Scientist: An arginine stands out among the leucines and alanines of a helix at this site. The target is a bacterial protein of the glyoxalase/bleomycin resistance protein/dioxygenase superfamily, and the binder is a nanobody.

The target sequence is: MLNKVLLYARDPQQTSAFYQRYFGFAVHADDGDGIIELASAEGGAHLLIHQAAKSVKLGQVGVKLVFDVQDIEAFKLRSAALGLSFGSTHQADGYAFANAKDPDQNPVSISSRAFRTRA

The starting nanobody is: QVQLQESGGGLVQPGGSLRLSCSASGSISGFDLLGWYRQALGKQRELVANISSEGRTAYIDSVKGRFTISRDNAKNMVYLQMNSLKPEDTAVYFCNALKLINRYIGNYNSYWGQGTQVTVSS

Co-folded model of the target and the binder:
């Protein structure tokens, strides 16, 4: 099973705060090994936040973190008033999604795909 | 417990203006977000505009440039200035306040007013 996703960060405290504020993570462990581990009460994989070396160019992987959100428009407006602007809402078959970037230019998305009804 | 009471709704012609007010029974400075929702007949309630404690605003696209949210912490008031009103703006408008739990935007206490009717009709 996929249990952990490790993110390299320029500023681990800033990146940790981003995922806590906007996506409901809490510090699960900060054991002094240089890795902040985040877990969500909503479940799912843990995030590991680790300091990037100064020479590493961040945001270079073709991977997107997707978060389940039922009401995309309300989430976008709350996030925008609190400092995170998502791009345009995209309509798909029975759901919607919108994209943003974390502080390290990693792509993130909010999506209602998990809540769509199927026949 | 904070009580919210809206006023300023009514009947207006297309192209007209209204200013909604929301009076709080206590301090609004402790809330992370103050907002206006609307609910048209037969539709779900939707967030229209909100404003943070730092004054940052956000609006749905259909009201940008026409609606302005503002707050007055000294008077414990929240306002929605609605200009260039259209028939599709017809709804009950609700004032809302959010207090975040552990500074997470998905976990909050929410407080609602009773609503005020806005009708845009010729």
């Amino acid at each position: 099973m996929l249990n952990k996703v490790l993110l390299y960060a320029r500023d681990p405290q800033q990146t940790s705060a981003f995922y806590q504020r906007y996506f409901g993570f809490a510090v699960h462990a900060d054991d002094g090994d240089g890795i902040i581990e985040l877990a969500s009460a909503e479940g799912g994989a843990h995030l590991l936040i680790h300091q990037a070396a100064k020479s590493v160019k961040l945001g270079q992987v073709g991977v997107k973190l997707v978060f389940d959100v039922q009401d995309i428009e309300a989430f976008k407006l709350r996030s925008a008033a609190l400092g995170l602007s998502f791009g345009s809402t995209h309509q798909a078959d029975g759901y919607a999604f919108a994209n943003a970037k974390d502080p390290d230019q990693n792509p993130v998305s909010i999506s209602s795909r998990a809540f769509r009804t199927r026949a | 417990q904070v009580q919210l009471q809206e006023s300023g709704g009514g009947l207006v012609q297309p192209g007209g203006s209204l200013r909604l007010s929301c009076s709080a029974s206590g301090s609004i400075s402790g809330f992370d977000l103050l907002g206006w929702y609307r609910q048209a007949l037969g539709k779900q309630r939707e967030l229209v505009a909100n404003i943070s404690s730092e004054g940052r605003t956000a609006y749905i696209d259909s009201v940008k440039g026409r609606f302005t949210i503002s707050r007055d912490n000294a008077k414990n008031m929240v306002y929605l200035q609605m200009n260039s009103l259209k028939p599709e703006d017809t709804a009950v408008y609700f004032c809302n306040a959010l207090k975040l739990i552990n500074r997470y935007i998905g976990n909050y206490n929410s407080y609602w007013g009773q609503g005020t009717q806005v009708t845009v009709s010729s």

How do they meet?

Colleague: The structures and outcomes are all model predictions, so experiments could disagree. Numbering runs sequentially along each chain, without an antibody scheme. That target arginine, Arg78, lies against the binder's Leu33 and Tyr108. Binder framework and CDR2 residues surround target Leu77, while CDR3 reaches the target stretch from Arg21 to Gly24.

Scientist: What does L98E in CDR3 do in the first trial?

Colleague: It ranks lower than the start, which is retained. Binder Leu98 only grazes target Arg78, and with glutamate the model finds no reliable pose, so contacts cannot explain the drop.

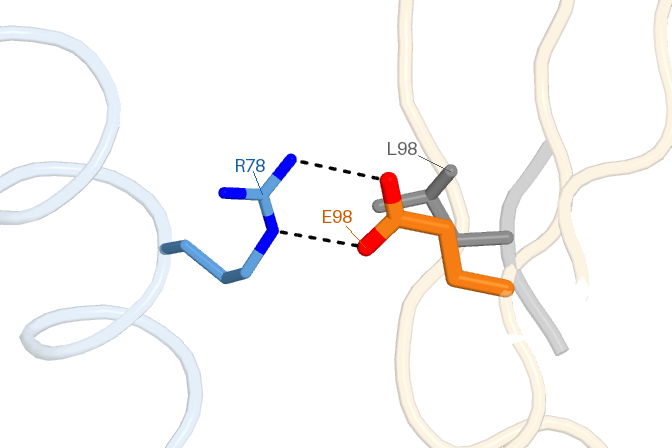
L98E beside target Arg78, with the old side chain gray, the new one orange and the target blue. These views use one predicted model apiece and draw its polar contacts as dashes; the text follows the consensus of the predictions, so the two can differ.

Scientist: And R103N, also in CDR3?

Colleague: That ranks higher and becomes the best design so far. Binder Arg103 hardly reaches target Arg21, whereas asparagine hydrogen bonds to it, and binder Ile105 gains contact with target Arg78. A neutral partner probably suits Arg21 better than another positive charge.

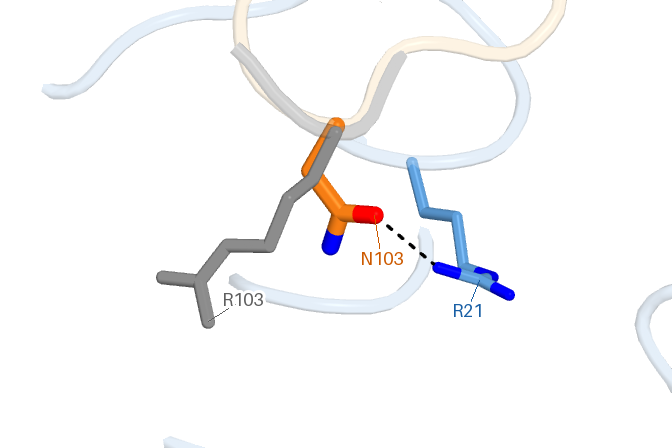
R103N beside target Arg21.

Scientist: With Asn103 carried forward, what about L100P?

Colleague: It ranks far lower. Leu100 in CDR3 merely brushes target Leu82, yet the variant cannot be placed confidently. Proline restricts the backbone and may distort the loop.

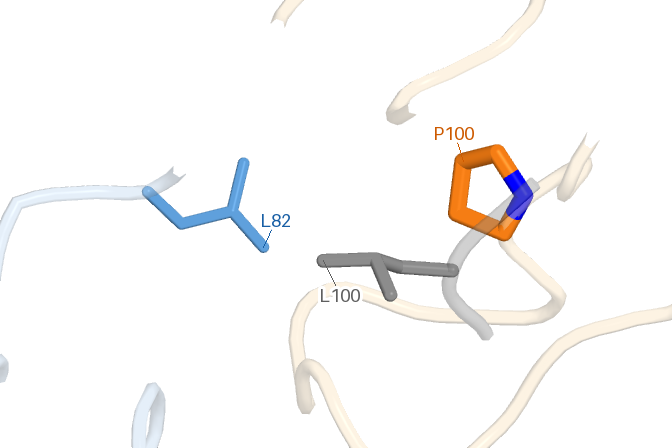
L100P with target Leu82.

Scientist: How does Y104N in that loop fare?

Colleague: It ranks about the same, so tyrosine stays. The ring rests against target Tyr22, Phe23 and Gly24, while asparagine only skims Gln20, Arg21 and Gly24. The contacts don't explain why losing that packing costs so little.

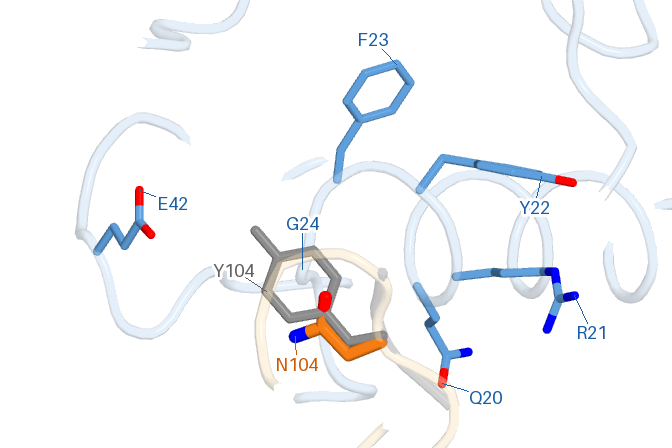
Y104N with target Gln20 through Gly24 and Glu42.

Scientist: Suppose L33I in CDR1 comes with A58S in CDR2?

Colleague: The pair is less likely to bind, by the model. Ile33 keeps leucine's contacts with target Arg78 and Leu82. Ala58 lies against target Leu77 and Ala80; serine keeps Ala80 and hydrogen bonds to Leu77's backbone. Binder Tyr37 and Tyr108 lose hydrogen bonds to Arg78, and binder Ile105 trades packing there for a backbone hydrogen bond. That rearrangement may matter, but neither mutation is isolated.

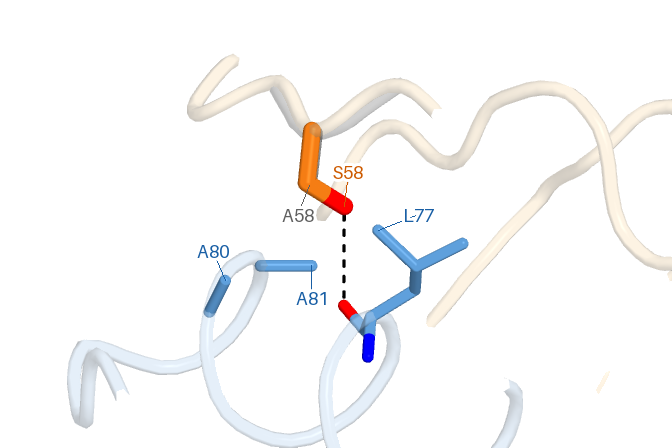
A58S with target Leu77, Ala80 and Ala81.

Scientist: What happens with N103W?

Colleague: The design ranks lower. In place of asparagine's hydrogen bond to target Arg21, tryptophan bonds to that residue's backbone and covers target Tyr22, Phe75, Ser79 and Leu82. But binder Tyr104 and Ile105 both lose Tyr22, and Ile105 loses its backbone pairing with Arg21. The large ring seems to displace its own neighbours.

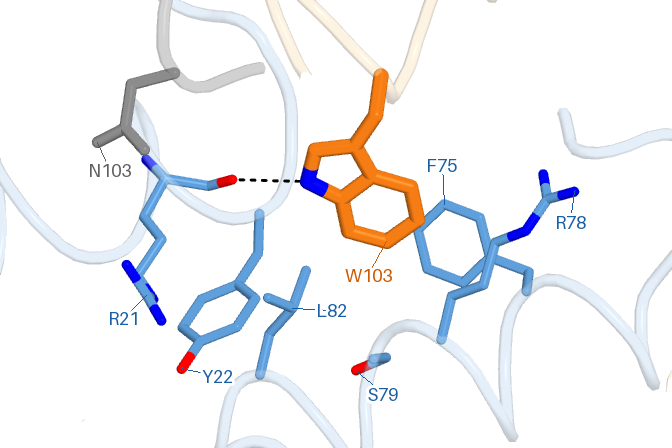
N103W with target Arg21, Tyr22, Phe75, Arg78, Ser79 and Leu82, the old binder overlaid on the new pose.

Scientist: And N50Y with R56Y, both in CDR2?

Colleague: Together they rank lower. Tyr50 presses against target Leu77 and Arg78, which asparagine only grazes, but Tyr56 scarcely reaches target Ala81, where arginine covers Ala81 and Gly83. Binder Tyr37 also loses its hydrogen bond to Arg78. The losses may outweigh the new packing.

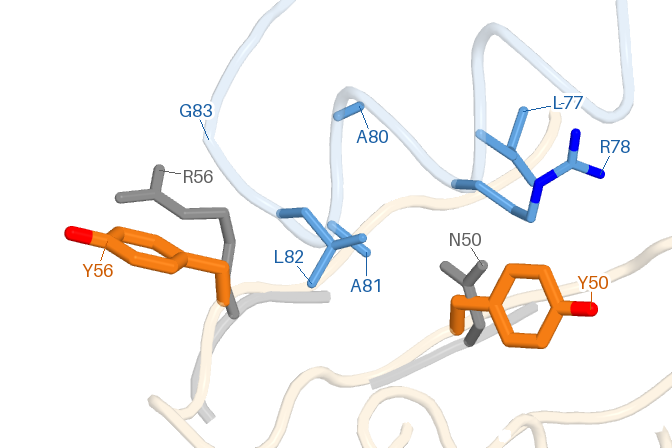
N50Y and R56Y with target Leu77, Arg78 and Ala80 through Gly83.

Scientist: What about G55D in CDR2 plus N102G in CDR3?

Colleague: The ranking is essentially unchanged, and the pair is not kept. Neither position has a lasting target contact before or after. Binder Tyr37, Ile105 and Tyr108 lose interactions with target Arg78, so such losses do not always bring a penalty.

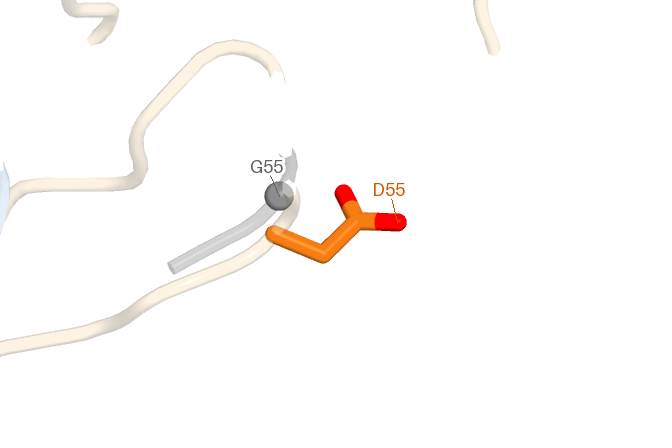
G55D, with no target residue near enough to draw.

Scientist: How does the trial of N50G with L98F go?

Colleague: It ranks lower. Binder position 50 remains in faint contact with the target helix, and Phe98 lies against target Arg78, as Leu98 does in the best design so far. Binder Leu33 loses target Leu82, and the hydrogen bonds from binder Tyr37 and Tyr108 to Arg78 disappear. The fit may loosen, through either mutation.

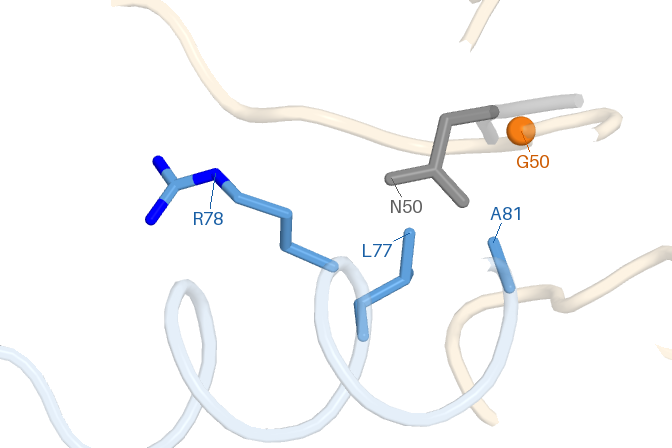
N50G with target Leu77, Arg78 and Ala81.

Scientist: And L98E, now with Asn103 present?

Colleague: This time it ranks higher and is carried forward. Glutamate keeps leucine's packing against target Arg78 and adds a salt bridge. Binder Ile105 gains a backbone hydrogen bond to Arg78, while binder Tyr37 and Tyr108 lose their hydrogen bonds to it. Only R103N separates this from the first trial, so Asn103 may settle the loop where the opposite charges can pair.

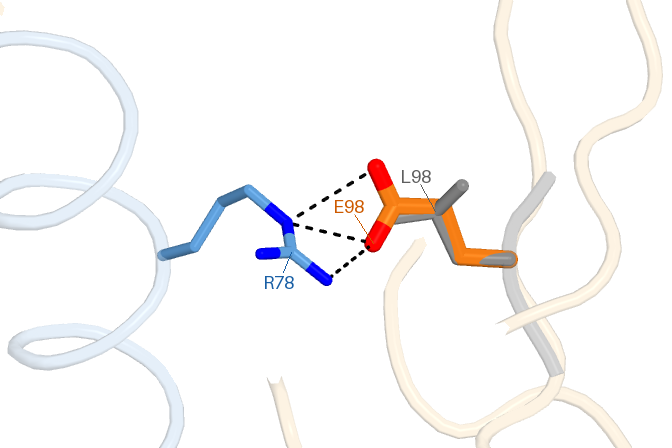
L98E beside target Arg78.

Scientist: What does F31I in CDR1 do alongside N102G?

Colleague: The result is more likely to bind, by the model, and both mutations join the best design so far. Neither position holds a stable target contact, before or after. Binder Asn103 and Ile105 gain packing against target Arg21, while Ile105 gives up packing against target Phe75 and Arg78. An indirect effect on loop shape is plausible, but neither mutation can take sole credit.

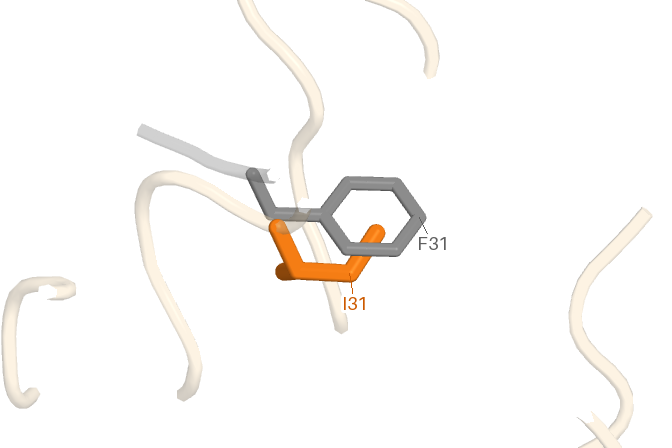
F31I, with no target residue close enough to show.

Scientist: How about R56Y with Y108V in CDR3?

Colleague: That combination ranks lower. Either side chain at binder position 56 meets target Ala81, but valine hardly reaches target Arg78, where Tyr108 packs. Losing a ring against the arginine may be the cost, despite new contacts from binder Leu47 and Asn50, though R56Y could contribute.

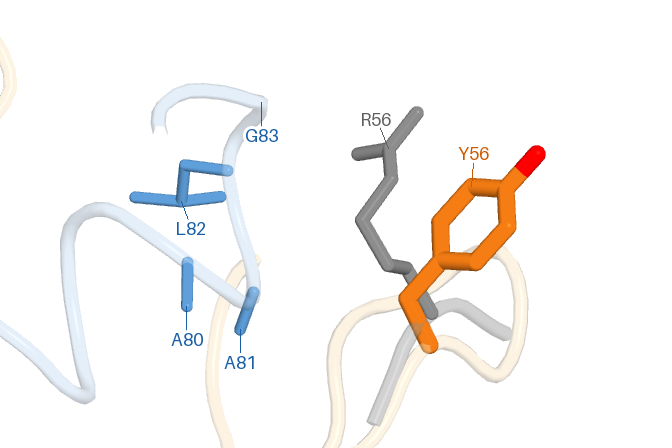
R56Y with target Ala80 through Gly83.

Scientist: And I105E together with Y108E?

Colleague: They rank far lower, with no dependable pose. Binder Ile105 nestles against target Arg21, Tyr22, Ser79 and Leu82, and Tyr108 flanks target Arg78. Despite the nearby arginines, glutamates probably substitute poorly for those largely nonpolar surfaces, since burying charge is costly.

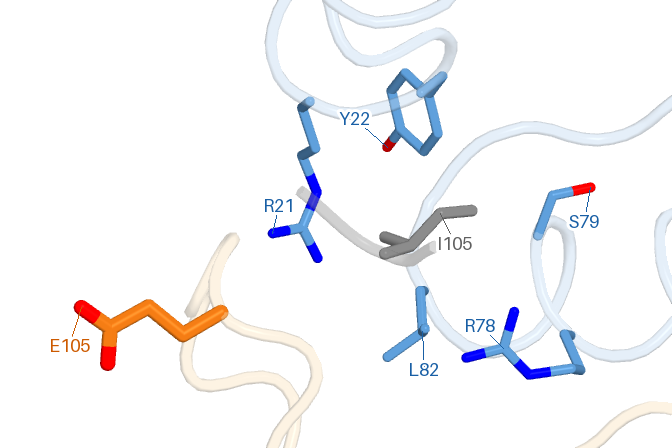
I105E overlaid on the earlier design's pose, with target Arg21, Tyr22, Arg78, Ser79 and Leu82.

Scientist: What comes of A58G plus Y104T?

Colleague: By the model, it is far less likely to bind. Glycine nearly loses alanine's contact with target Leu77, which binder Ile60 also releases. Threonine exchanges the ring's packing against target Tyr22, Phe23 and Gly24 for glancing contacts. Since Y104N is tolerated in an earlier design, glycine or the combination may be responsible, but that is an inference.

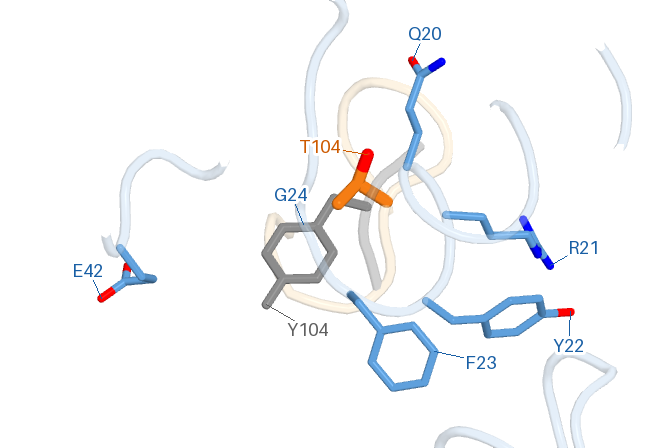
Y104T with target Gln20 through Gly24 and Glu42.

Scientist: And A58Y alone?

Colleague: It ranks lower. Alanine sits against target Leu77, whereas tyrosine lies on target Ala80 and Ala81 and hydrogen bonds to Ala80's backbone. Binder Ser52 and Arg56 lose Ala81, and binder Ile60 loses Leu77. The bulk probably pushes these neighbours off the helix.

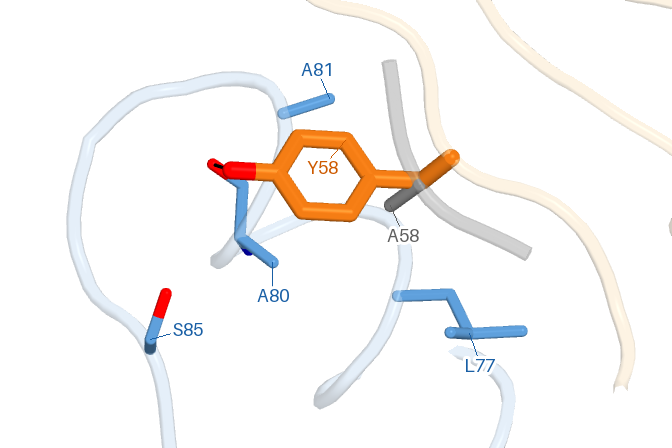
A58Y with target Leu77, Ala80, Ala81 and Ser85.

Scientist: What about E54D in CDR2 with S110E in CDR3?

Colleague: They rank about level and are not adopted. Neither position consistently meets the target in either form, which fits the lack of effect.

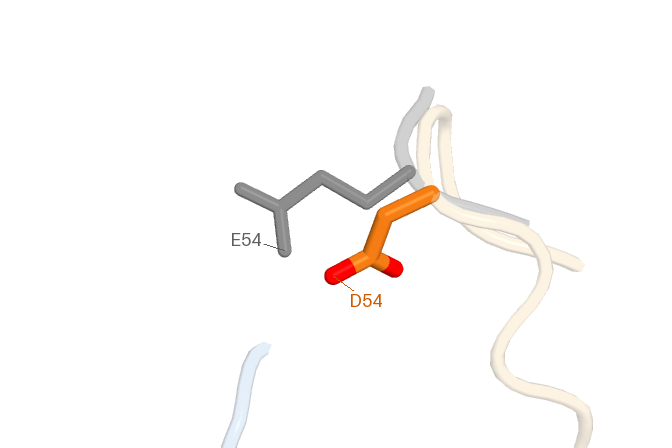
E54D, with no target residue within drawing range.

Scientist: How does L33D fare with Y108W?

Colleague: It ranks far lower, and the model cannot settle on a pose. Binder Leu33 covers target Arg78 and Leu82, and Tyr108 also lies along Arg78. Aspartate may remove needed hydrophobic surface, or tryptophan may crowd the arginine; this trial cannot separate them.

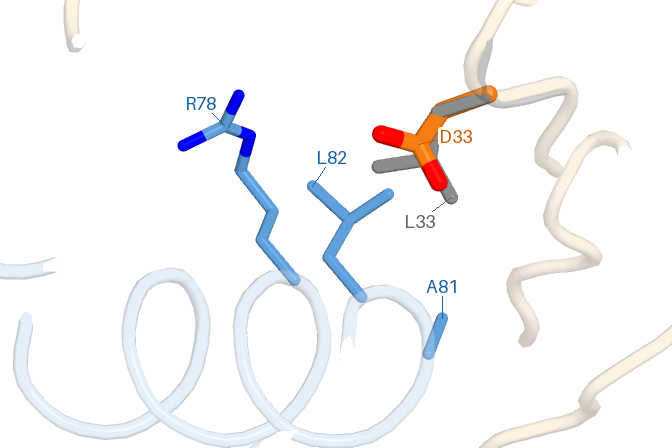
L33D overlaid on the earlier design's pose, with target Arg78, Ala81 and Leu82.

Scientist: And N103Q?

Colleague: It ranks much the same, so asparagine stays. Asn103 packs against and hydrogen bonds with target Arg21, while the longer glutamine bonds to target Gln20 instead. Either neutral amide apparently finds a partner.

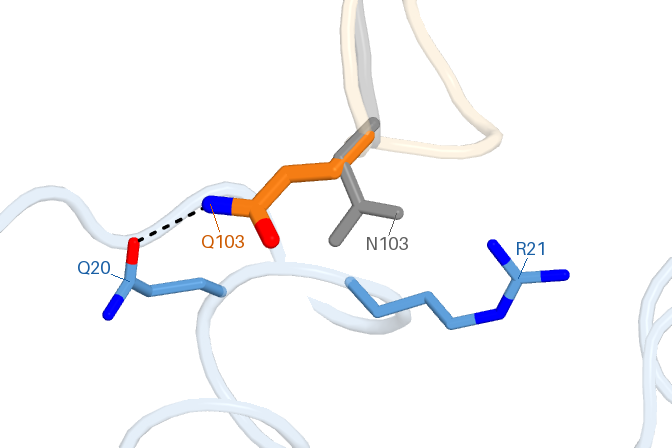
N103Q with target Gln20 and Arg21.

Scientist: Which design is best overall?

Colleague: The one carrying F31I, L98E, N102G and R103N. It ranks far higher than the start, and its predicted interface is moderately confident.

Its sequence is: QVQLQESGGGLVQPGGSLRLSCSASGSISGIDLLGWYRQALGKQRELVANISSEGRTAYIDSVKGRFTISRDNAKNMVYLQMNSLKPEDTAVYFCNAEKLIGNYIGNYNSYWGQGTQVTVSS

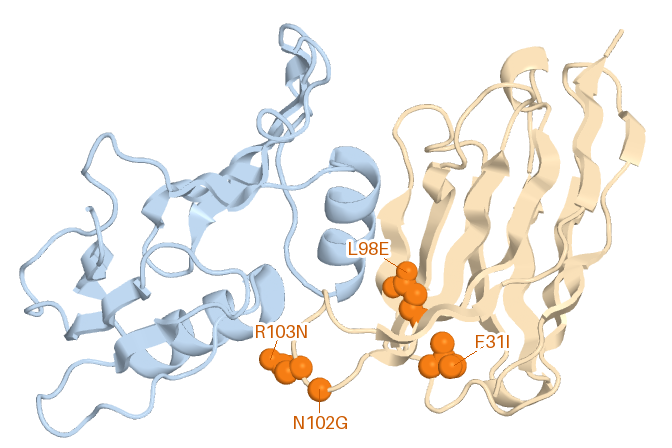
The whole final complex, with the target pale blue, the binder pale orange and side chains that differ from the start as orange spheres.

Scientist: So what does this target want from a binder?

Colleague: The predictions favor surrounding target Arg78 with packing from binder Leu33 and Tyr108 and a salt bridge from binder Glu98. That glutamate helps with asparagine at position 103, but not with arginine there. Near target Arg21, they favor a neutral amide at binder position 103 and hydrophobic Ile105 with its backbone pairing intact, while Tyr104 tolerates at least asparagine. Against target Leu77, they favor the binder's small Ala58, alongside Leu47 and Ile60.

They disfavor proline at binder position 100 and large rings at 58 or 103, whose new contacts come at their neighbours' expense. Paired mutations also suggest, less certainly, avoiding glycine at 58 and acidic side chains at 33, 105 or 108, even with a target arginine close by.